Q: The target is the plasmid stabilization system protein from an unclassified Methanothrix.

Target sequence: MSYDVLLSDAVSDYLKSQDRSRQKDILKHLYEMKVDPFKGDVMRLKPPLQRLYRKRIGSDRLLFSIRGEDVYLELMGDRSQIHGLAKRLERNRG

Starting minibinder: MTEKQREILEELYVEIRELWLTVGDDGRKGPPGKDASLTIDVRPTDDGGIDVTVTIKNLNPRDYFRLLAKILDKIRELLKQ

Folding the sequences together gives this model.
């Protein structure tokens, strides 16, 4: 069973800001997530962020959540940015 | 799924997603507005073919036509291989 991969505006903006080589690499990993979102270097975040998973794509980190057959790509950034982005995401859900 | 099927499915998915980033890119517009959405479902078939479904919502009619023309061109490029 495949998933619908849904990109937030933040992830779309991040992807657009990357050069073509990185865009293509990231997009190949998104295809992989349609088949198996947990393949590769994926881990669940610790509380209070436990609804989120983190996937490593080279130097990039992708935060996503899953609801049913939908994979929601919530945030993306390099290693140095992702922790601050995750905290901001959870603060804004409230 | 054959390796050839996998390569075609991956490339088609990647190319359609890349085209989405450029929709409305006629000199004054960025990607589609925040209400527009794109869903791509690509699957191999048992007979060695592929099934492709692209769902586009809330895109203005002119951008739909432009995007569909580009997608068809990419498919034609892939079939030449």
């Amino acid at each position: 069973m495949s998933y619908d991969v849904l990109l937030s505006d933040a992830v779309s903006d991040y992807l657009k800001s990357q050069d073509r080589s990185r865009q293509k690499d990231i997009l190949k990993h998104l295809y992989e997530m349609k088949v198996d979102p947990f393949k590769g270097d994926v881990m669940r975040l610790k509380p209070p962020l436990q609804r989120l998973y983190r996937k490593r794509i080279g130097s990039d980190r992708l935060l996503f959540s899953i609801r049913g057959e939908d994979v929601y790509l919530e945030l993306m950034g390099d290693r140095s940015q992702i922790h601050g982005l995750a905290k901001r995401l959870e603060r804004n859900r409230g | 799924m054959t390796e050839k099927q996998r390569e075609i499915l991956e490339e088609l998915y990647v190319e359609i997603r890349e085209l989405w980033l450029t929709v409305g890119d006629d000199g004054r517009k960025g990607p589609p507005g925040k209400d527009a959405s794109l869903t791509i479902d690509v699957r191999p078939t048992d007979d060695g073919g592929i099934d492709v479904t692209v769902t586009i919502k809330n895109l203005n009619p002119r951008d739909y036509f432009r995007l569909l023309a580009k997608i068809l061109d990419k498919i034609r490029e892939l079939l030449k291989q």

All structures and outcomes here are computed rather than measured, with each predicted complex judged at its binding interface.

What happens with L21F and R43K?

A: This variant scores below the starting design and is not kept. The binder's Leu21, in the first helix, rests against target Leu15 and Gln23, while its Arg43, in the first strand, has no lasting contact. The variant cannot be placed reliably on the target. Phenylalanine may be too bulky at position 21, but neither substitution is tested alone.

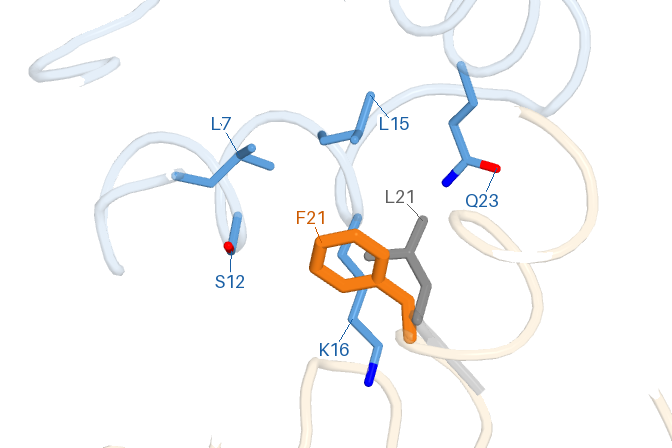
L21F laid onto the earlier pose near target Leu15 and Gln23, with the old side chain gray, the new one orange and target residues blue. Dashes in these pictures mark polar contacts in a single prediction; the text counts only contacts that most of the models share.

Q: What about Y13A with L21V?

A: The pair is expected to reduce affinity, so the starting design remains the running best. Binder Tyr13, also in the first helix, lies against target Leu30, Tyr31 and Lys34. Both substitutions shrink a contacting side chain, and no dependable binding arrangement emerges. Lost packing at either position could be responsible.

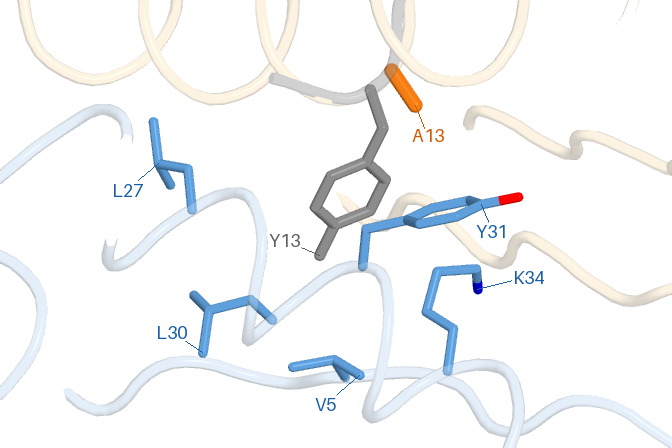
Y13A laid onto the earlier pose, beside target Leu30, Tyr31 and Lys34.

Q: How do E18Y, V42F and D63T fare together?

A: They score above the starting design, and this variant becomes the running best. In the binder's first helix, Glu18 forms a salt bridge with target Arg20, whereas Tyr18 lies against both Arg20 and Lys24. On the first strand, Val42 touches target Tyr31, and Phe42 reaches Lys34 as well. Position 63, in the second helix, makes no regular contact either way. Aromatic rings can cover the long hydrocarbon stems of arginine and lysine, which may explain the gain, though the credit cannot be divided here.

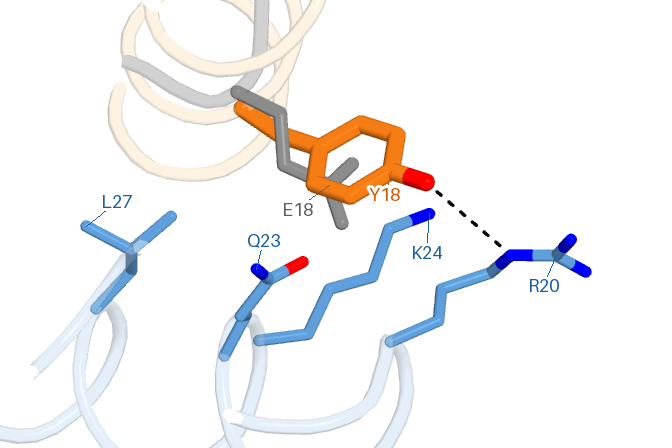
E18Y with target Arg20, Gln23, Lys24 and Leu27.

Q: What does Y13F do?

A: It scores far below the running best. Removing just the hydroxyl from binder Tyr13 leaves no trustworthy placement on the target. The tyrosine's contacts with target Leu30, Tyr31 and Lys34 are all packing, with no hydrogen bond identified, so they do not explain why the hydroxyl matters so much.

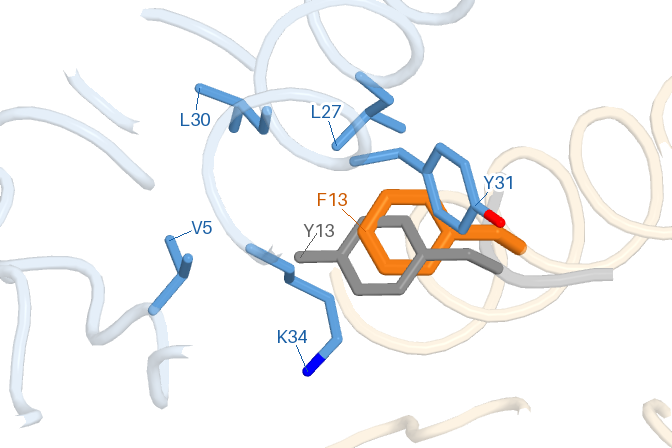
Y13F with target Leu30, Tyr31 and Lys34.

Q: And Y13P?

A: A large reduction in affinity is expected, and Tyr13 stays. The binder's position becomes uncertain without the ring that meets target Leu30, Tyr31 and Lys34. Proline also lacks the backbone hydrogen that a helix uses for hydrogen bonding, so it may distort the first helix too.

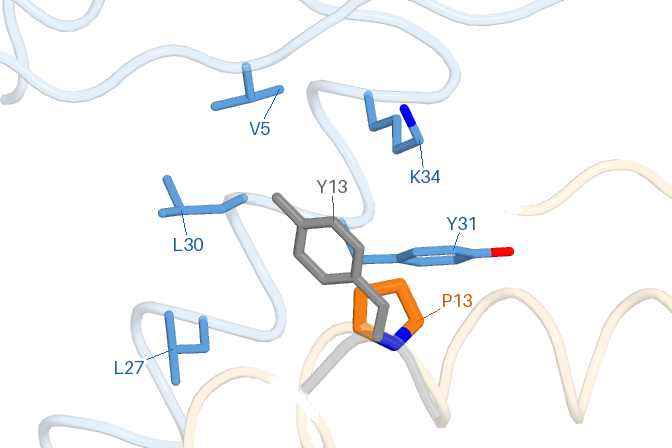
Y13P laid onto the earlier pose, near target Leu30, Tyr31 and Lys34.

Q: What comes of L9R and E10T?

A: The variant falls far below the running best. Binder Leu9 and Glu10, neighbors in the first helix, both lean on target Tyr31, and their replacements yield no reliable complex. Adding a positive charge and removing a negative one may suit this lysine-rich target surface poorly, although the two effects cannot be separated.

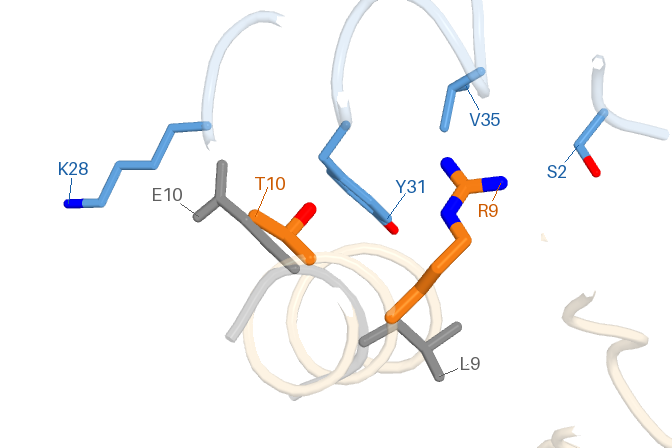
E10T and L9R laid onto the earlier pose, near target Lys28 and Tyr31.

Q: How does L9A compare?

A: It is expected to enhance affinity and is carried forward. Binder Ala9 still touches target Tyr31, as the leucine does. Elsewhere, binder Asp41 gains a salt bridge with target Lys34, while binder Phe42 loses contact with that lysine. The smaller side chain may let the binder settle a little differently.

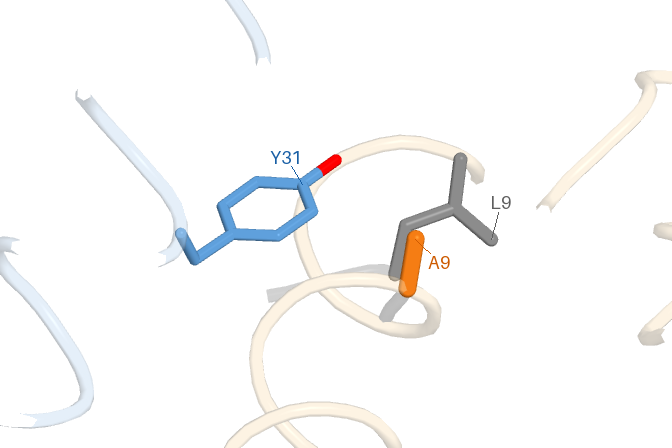
L9A beside target Tyr31.

Q: What is the result of Y18E, F42V and R66K?

A: Together they score far below the running best, with no credible placement. Binder Tyr18 in the running best hydrogen-bonds to target Arg20 and lies against Arg20, Gln23 and Lys24, while binder Phe42 meets target Tyr31. Arg66, in the binder's second helix, has no lasting contact. Losing both rings is the likeliest cause.

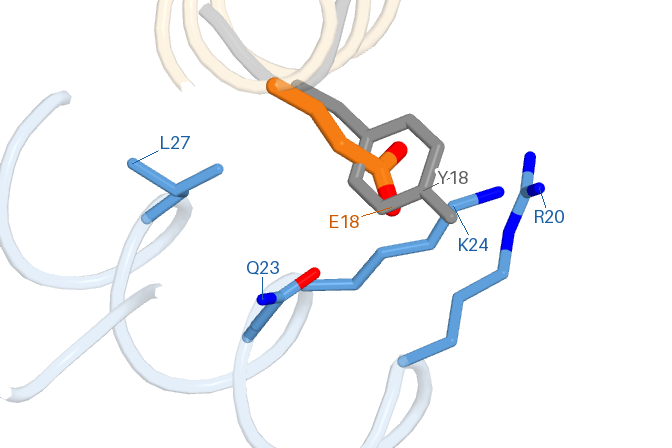
Y18E with target Arg20, Gln23, Lys24 and Leu27.

Q: What about A9R with L21V?

A: Predicted affinity drops sharply, and the binder's location is again unresolved. Arginine puts a long, charged side chain where binder Ala9 meets target Tyr31, and valine shortens the reach of binder position 21 toward target Leu15 and Gln23. Each has appeared in an earlier losing pair, but neither has been isolated.

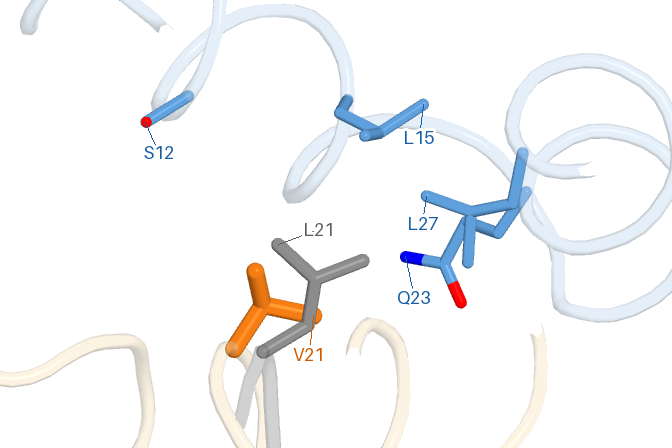
L21V laid onto the earlier pose, near target Leu15 and Gln23.

Q: And Y18E by itself?

A: This scores below the running best, so Tyr18 is retained. Binder Glu18 keeps contact with target Lys24 but loses the tyrosine's hydrogen bond to Arg20 and its packing with Arg20 and Gln23. Although glutamate complements the charge of this patch, broad coverage by a ring appears to count for more. The drop is smaller than with F42V and R66K included, suggesting that at least one of those also costs something.

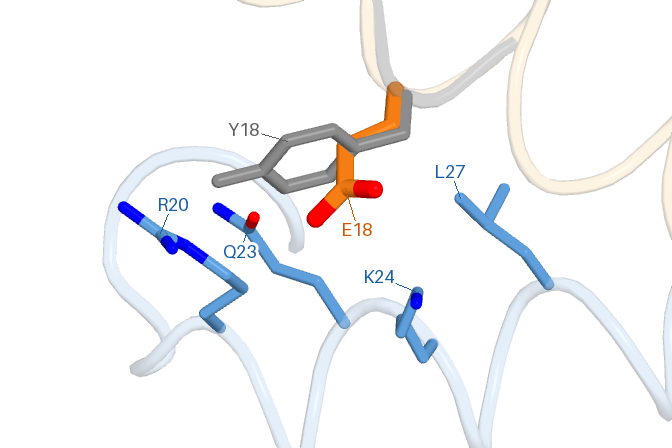
Y18E on its own, with target Arg20, Gln23 and Lys24.

Q: What does D41N do?

A: It scores about level with the running best and is not adopted. Asp41, on the binder's first strand, forms a salt bridge with target Lys34 but sits near the like-charged target Asp4. Neutral Asn41 hydrogen-bonds to both, and binder Phe42 regains contact with Lys34. Giving up an attraction while relieving a repulsion seems to be an even trade.

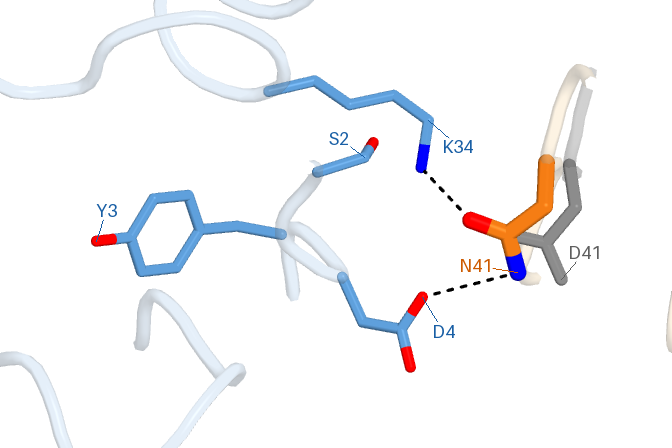
D41N with target Asp4 and Lys34.

Q: How do Y13M and G30Q turn out?

A: They are expected to reduce affinity greatly, and no dependable complex is predicted. Methionine is hydrophobic but lacks the ring and hydroxyl that binder Tyr13 brings to target Leu30, Tyr31 and Lys34. Binder Gly30, in a loop, only grazes target Lys16. The other results at position 13 make Y13M the stronger suspect, though replacing glycine could also strain the loop.

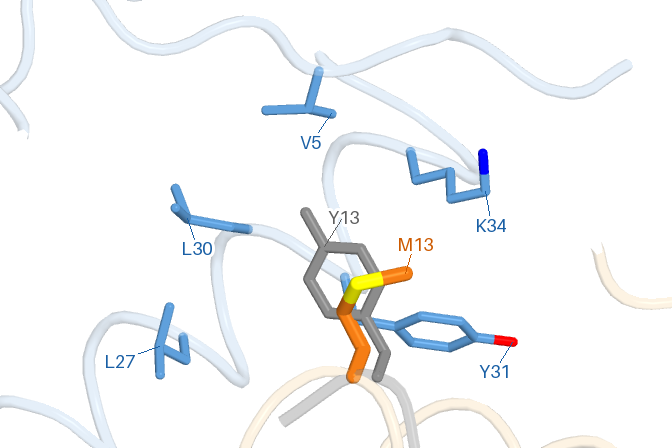
Y13M laid onto the earlier pose, near target Leu30, Tyr31 and Lys34.

Q: What about R17M?

A: Predicted affinity is essentially unchanged, and Arg17 stays. This residue of the binder's first helix rests on target Leu27. Met17 keeps that contact and adds target Leu7, while binder Leu21 picks up target Ser12. A long uncharged side chain apparently serves about as well among these leucines, though the added contacts bring no clear gain.

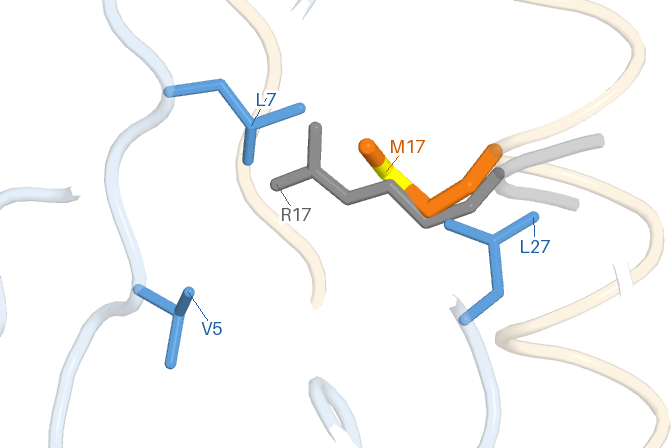
R17M with target Val5, Leu7 and Leu27.

Q: What happens with T22G and F65K?

A: The pair scores above the running best and takes its place. Neither binder position, 22 in the first helix or 65 in the second, has a consistent target contact before or after. The contacts therefore leave the gain unexplained, although an effect on the binder's own shape is possible.

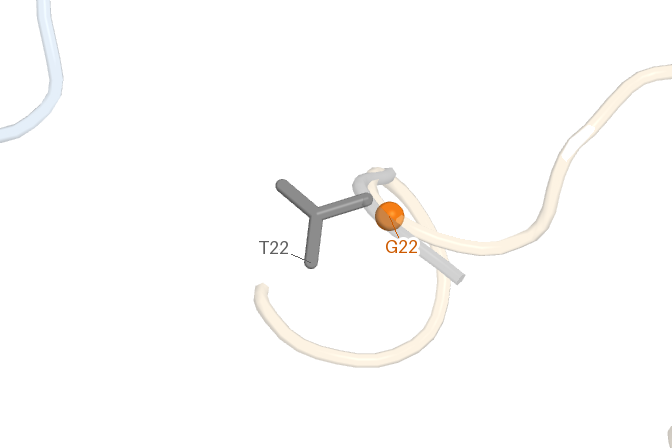
T22G, with no target residue near enough to be drawn.

Q: And E10K with D41F?

A: This variant lands far below the running best, and the binder shifts on the target. Binder Glu10 lies against target Tyr31, but Lys10 instead meets target Met1, Tyr3 and Glu69, forming a salt bridge with Glu69 and a hydrogen bond to the Ser2 backbone. Binder Phe41 loses the aspartate's salt bridge to target Lys34 and finds no regular partner. The new contacts seem a poor replacement for the earlier arrangement.

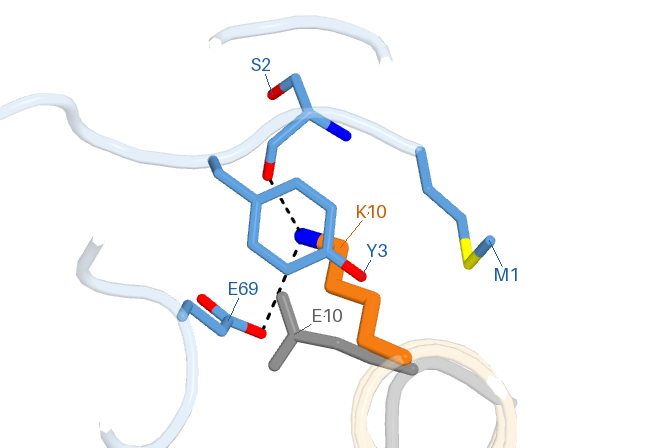
E10K with target Met1, Ser2, Tyr3 and Glu69, the old binder laid onto the new pose.

Q: How do L78I and L79K fare?

A: They are expected to enhance affinity, and both join the running best. These positions lie late in the binder's second helix and have no lasting target contact in either form. Binder Arg17 gains a hydrogen bond to the backbone of target Val5, so the benefit may be indirect, and it cannot be assigned to one substitution.

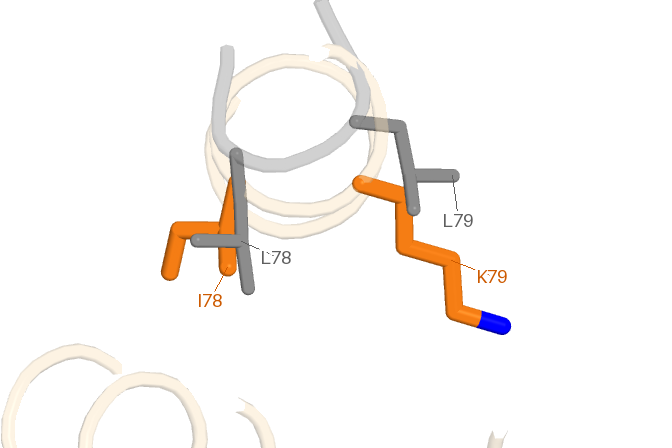
L78I and L79K, with no target residue close enough to be drawn.

Q: What comes of D25K and I50V?

A: The score falls far below the running best, and the binder has no reliable placement. Asp25, in a binder loop, forms a salt bridge with target Lys16, so lysine there would turn attraction into repulsion. Ile50, in the binder's second strand, has no steady partner on the target. The charge reversal is the more plausible cause, but it is not tested alone.

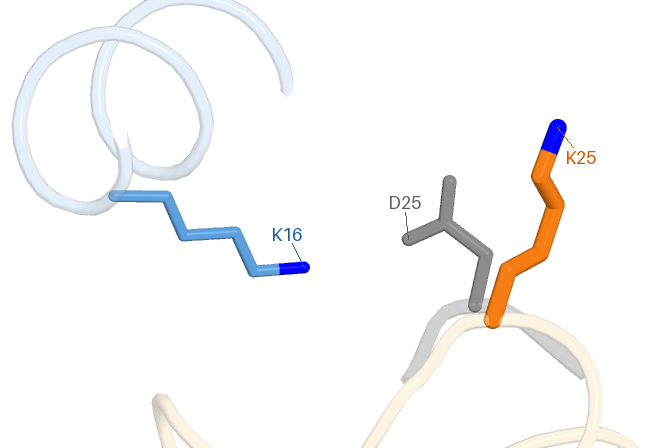
D25K laid onto the earlier pose, beside target Lys16.

Q: What about Y13E with V23L?

A: A steep loss of affinity is predicted, with the binding arrangement left uncertain. Glutamate puts a charge where binder Tyr13 covers target Leu30, Tyr31 and Lys34, while Val23, in a binder loop, merely brushes target Lys16. V23L may contribute, but the result matches every other replacement of Tyr13.

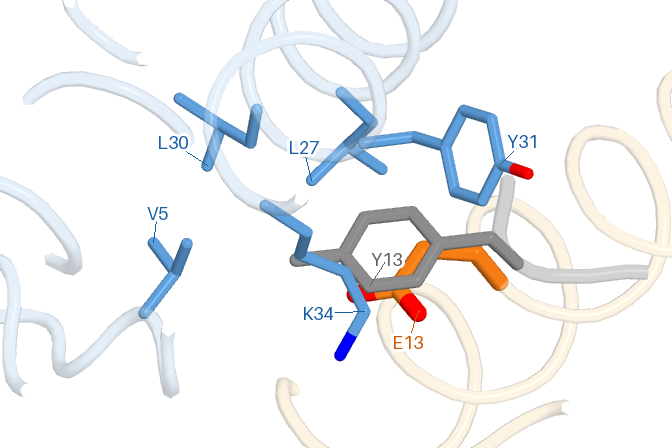
Y13E with target Leu30, Tyr31 and Lys34.

Q: And I40V?

A: It scores about the same as the running best and is not carried forward. Position 40, on the binder's first strand, keeps its hydrogen bond to target Lys34. That bond uses the binder's backbone, which may be why a smaller side chain is tolerated. Binder Asp41 comes near target Asp4, and binder Arg17 loses its bond to target Val5, with little net effect.

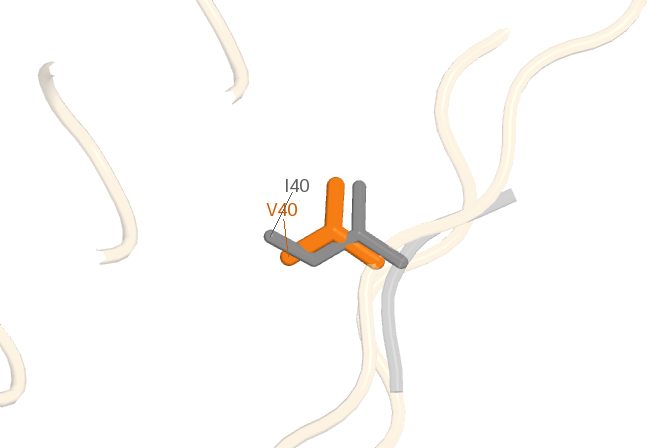
I40V, with no target residue near enough to be drawn.

Q: Which design is best overall?

A: The one carrying L9A, E18Y, T22G, V42F, D63T, F65K, L78I and L79K. It scores far above the starting design, and its interface is predicted with confidence.

Final sequence: MTEKQREIAEELYVEIRYLWLGVGDDGRKGPPGKDASLTIDFRPTDDGGIDVTVTIKNLNPRTYKRLLAKILDKIREIKKQ

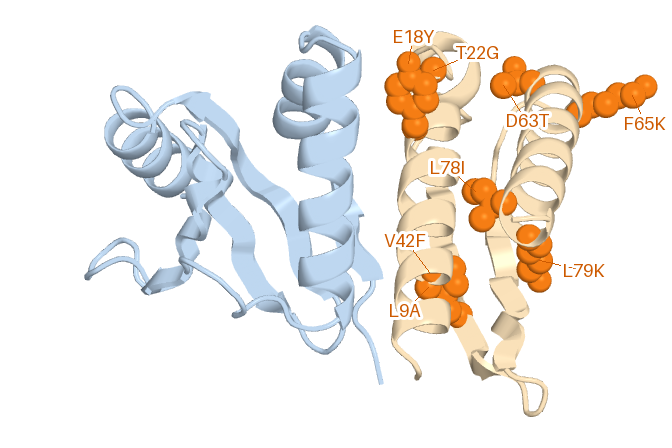
The final complex, with the target pale blue, the binder pale orange and side chains that differ from the start shown as orange spheres.

Q: What does this target want from a binder?

A: The predictions favor a helix laid along the target's helical surface, supported by a strand beside target Tyr31 and Lys34. On the binder, they favor tyrosine at 13, where even phenylalanine scores far lower, and tyrosine over glutamate at 18, against target Arg20 and Lys24. Alanine is preferred to leucine at 9. Val14 and Leu21 supply hydrophobic packing, and position 17 accepts arginine or methionine against target Leu27.

On the binder's strand, position 40 contributes a backbone hydrogen bond, and position 41 takes aspartate or asparagine beside target Lys34. Phenylalanine at 42 looks useful, though it is never tested alone. Binder Glu15 and Asp25 complement target Lys24 and Lys16.

The predictions argue most clearly against replacing Tyr13. With less certainty, because these substitutions come in pairs, they also disfavor positive charges at binder positions 9, 10 and 25, and phenylalanine or valine in place of Leu21.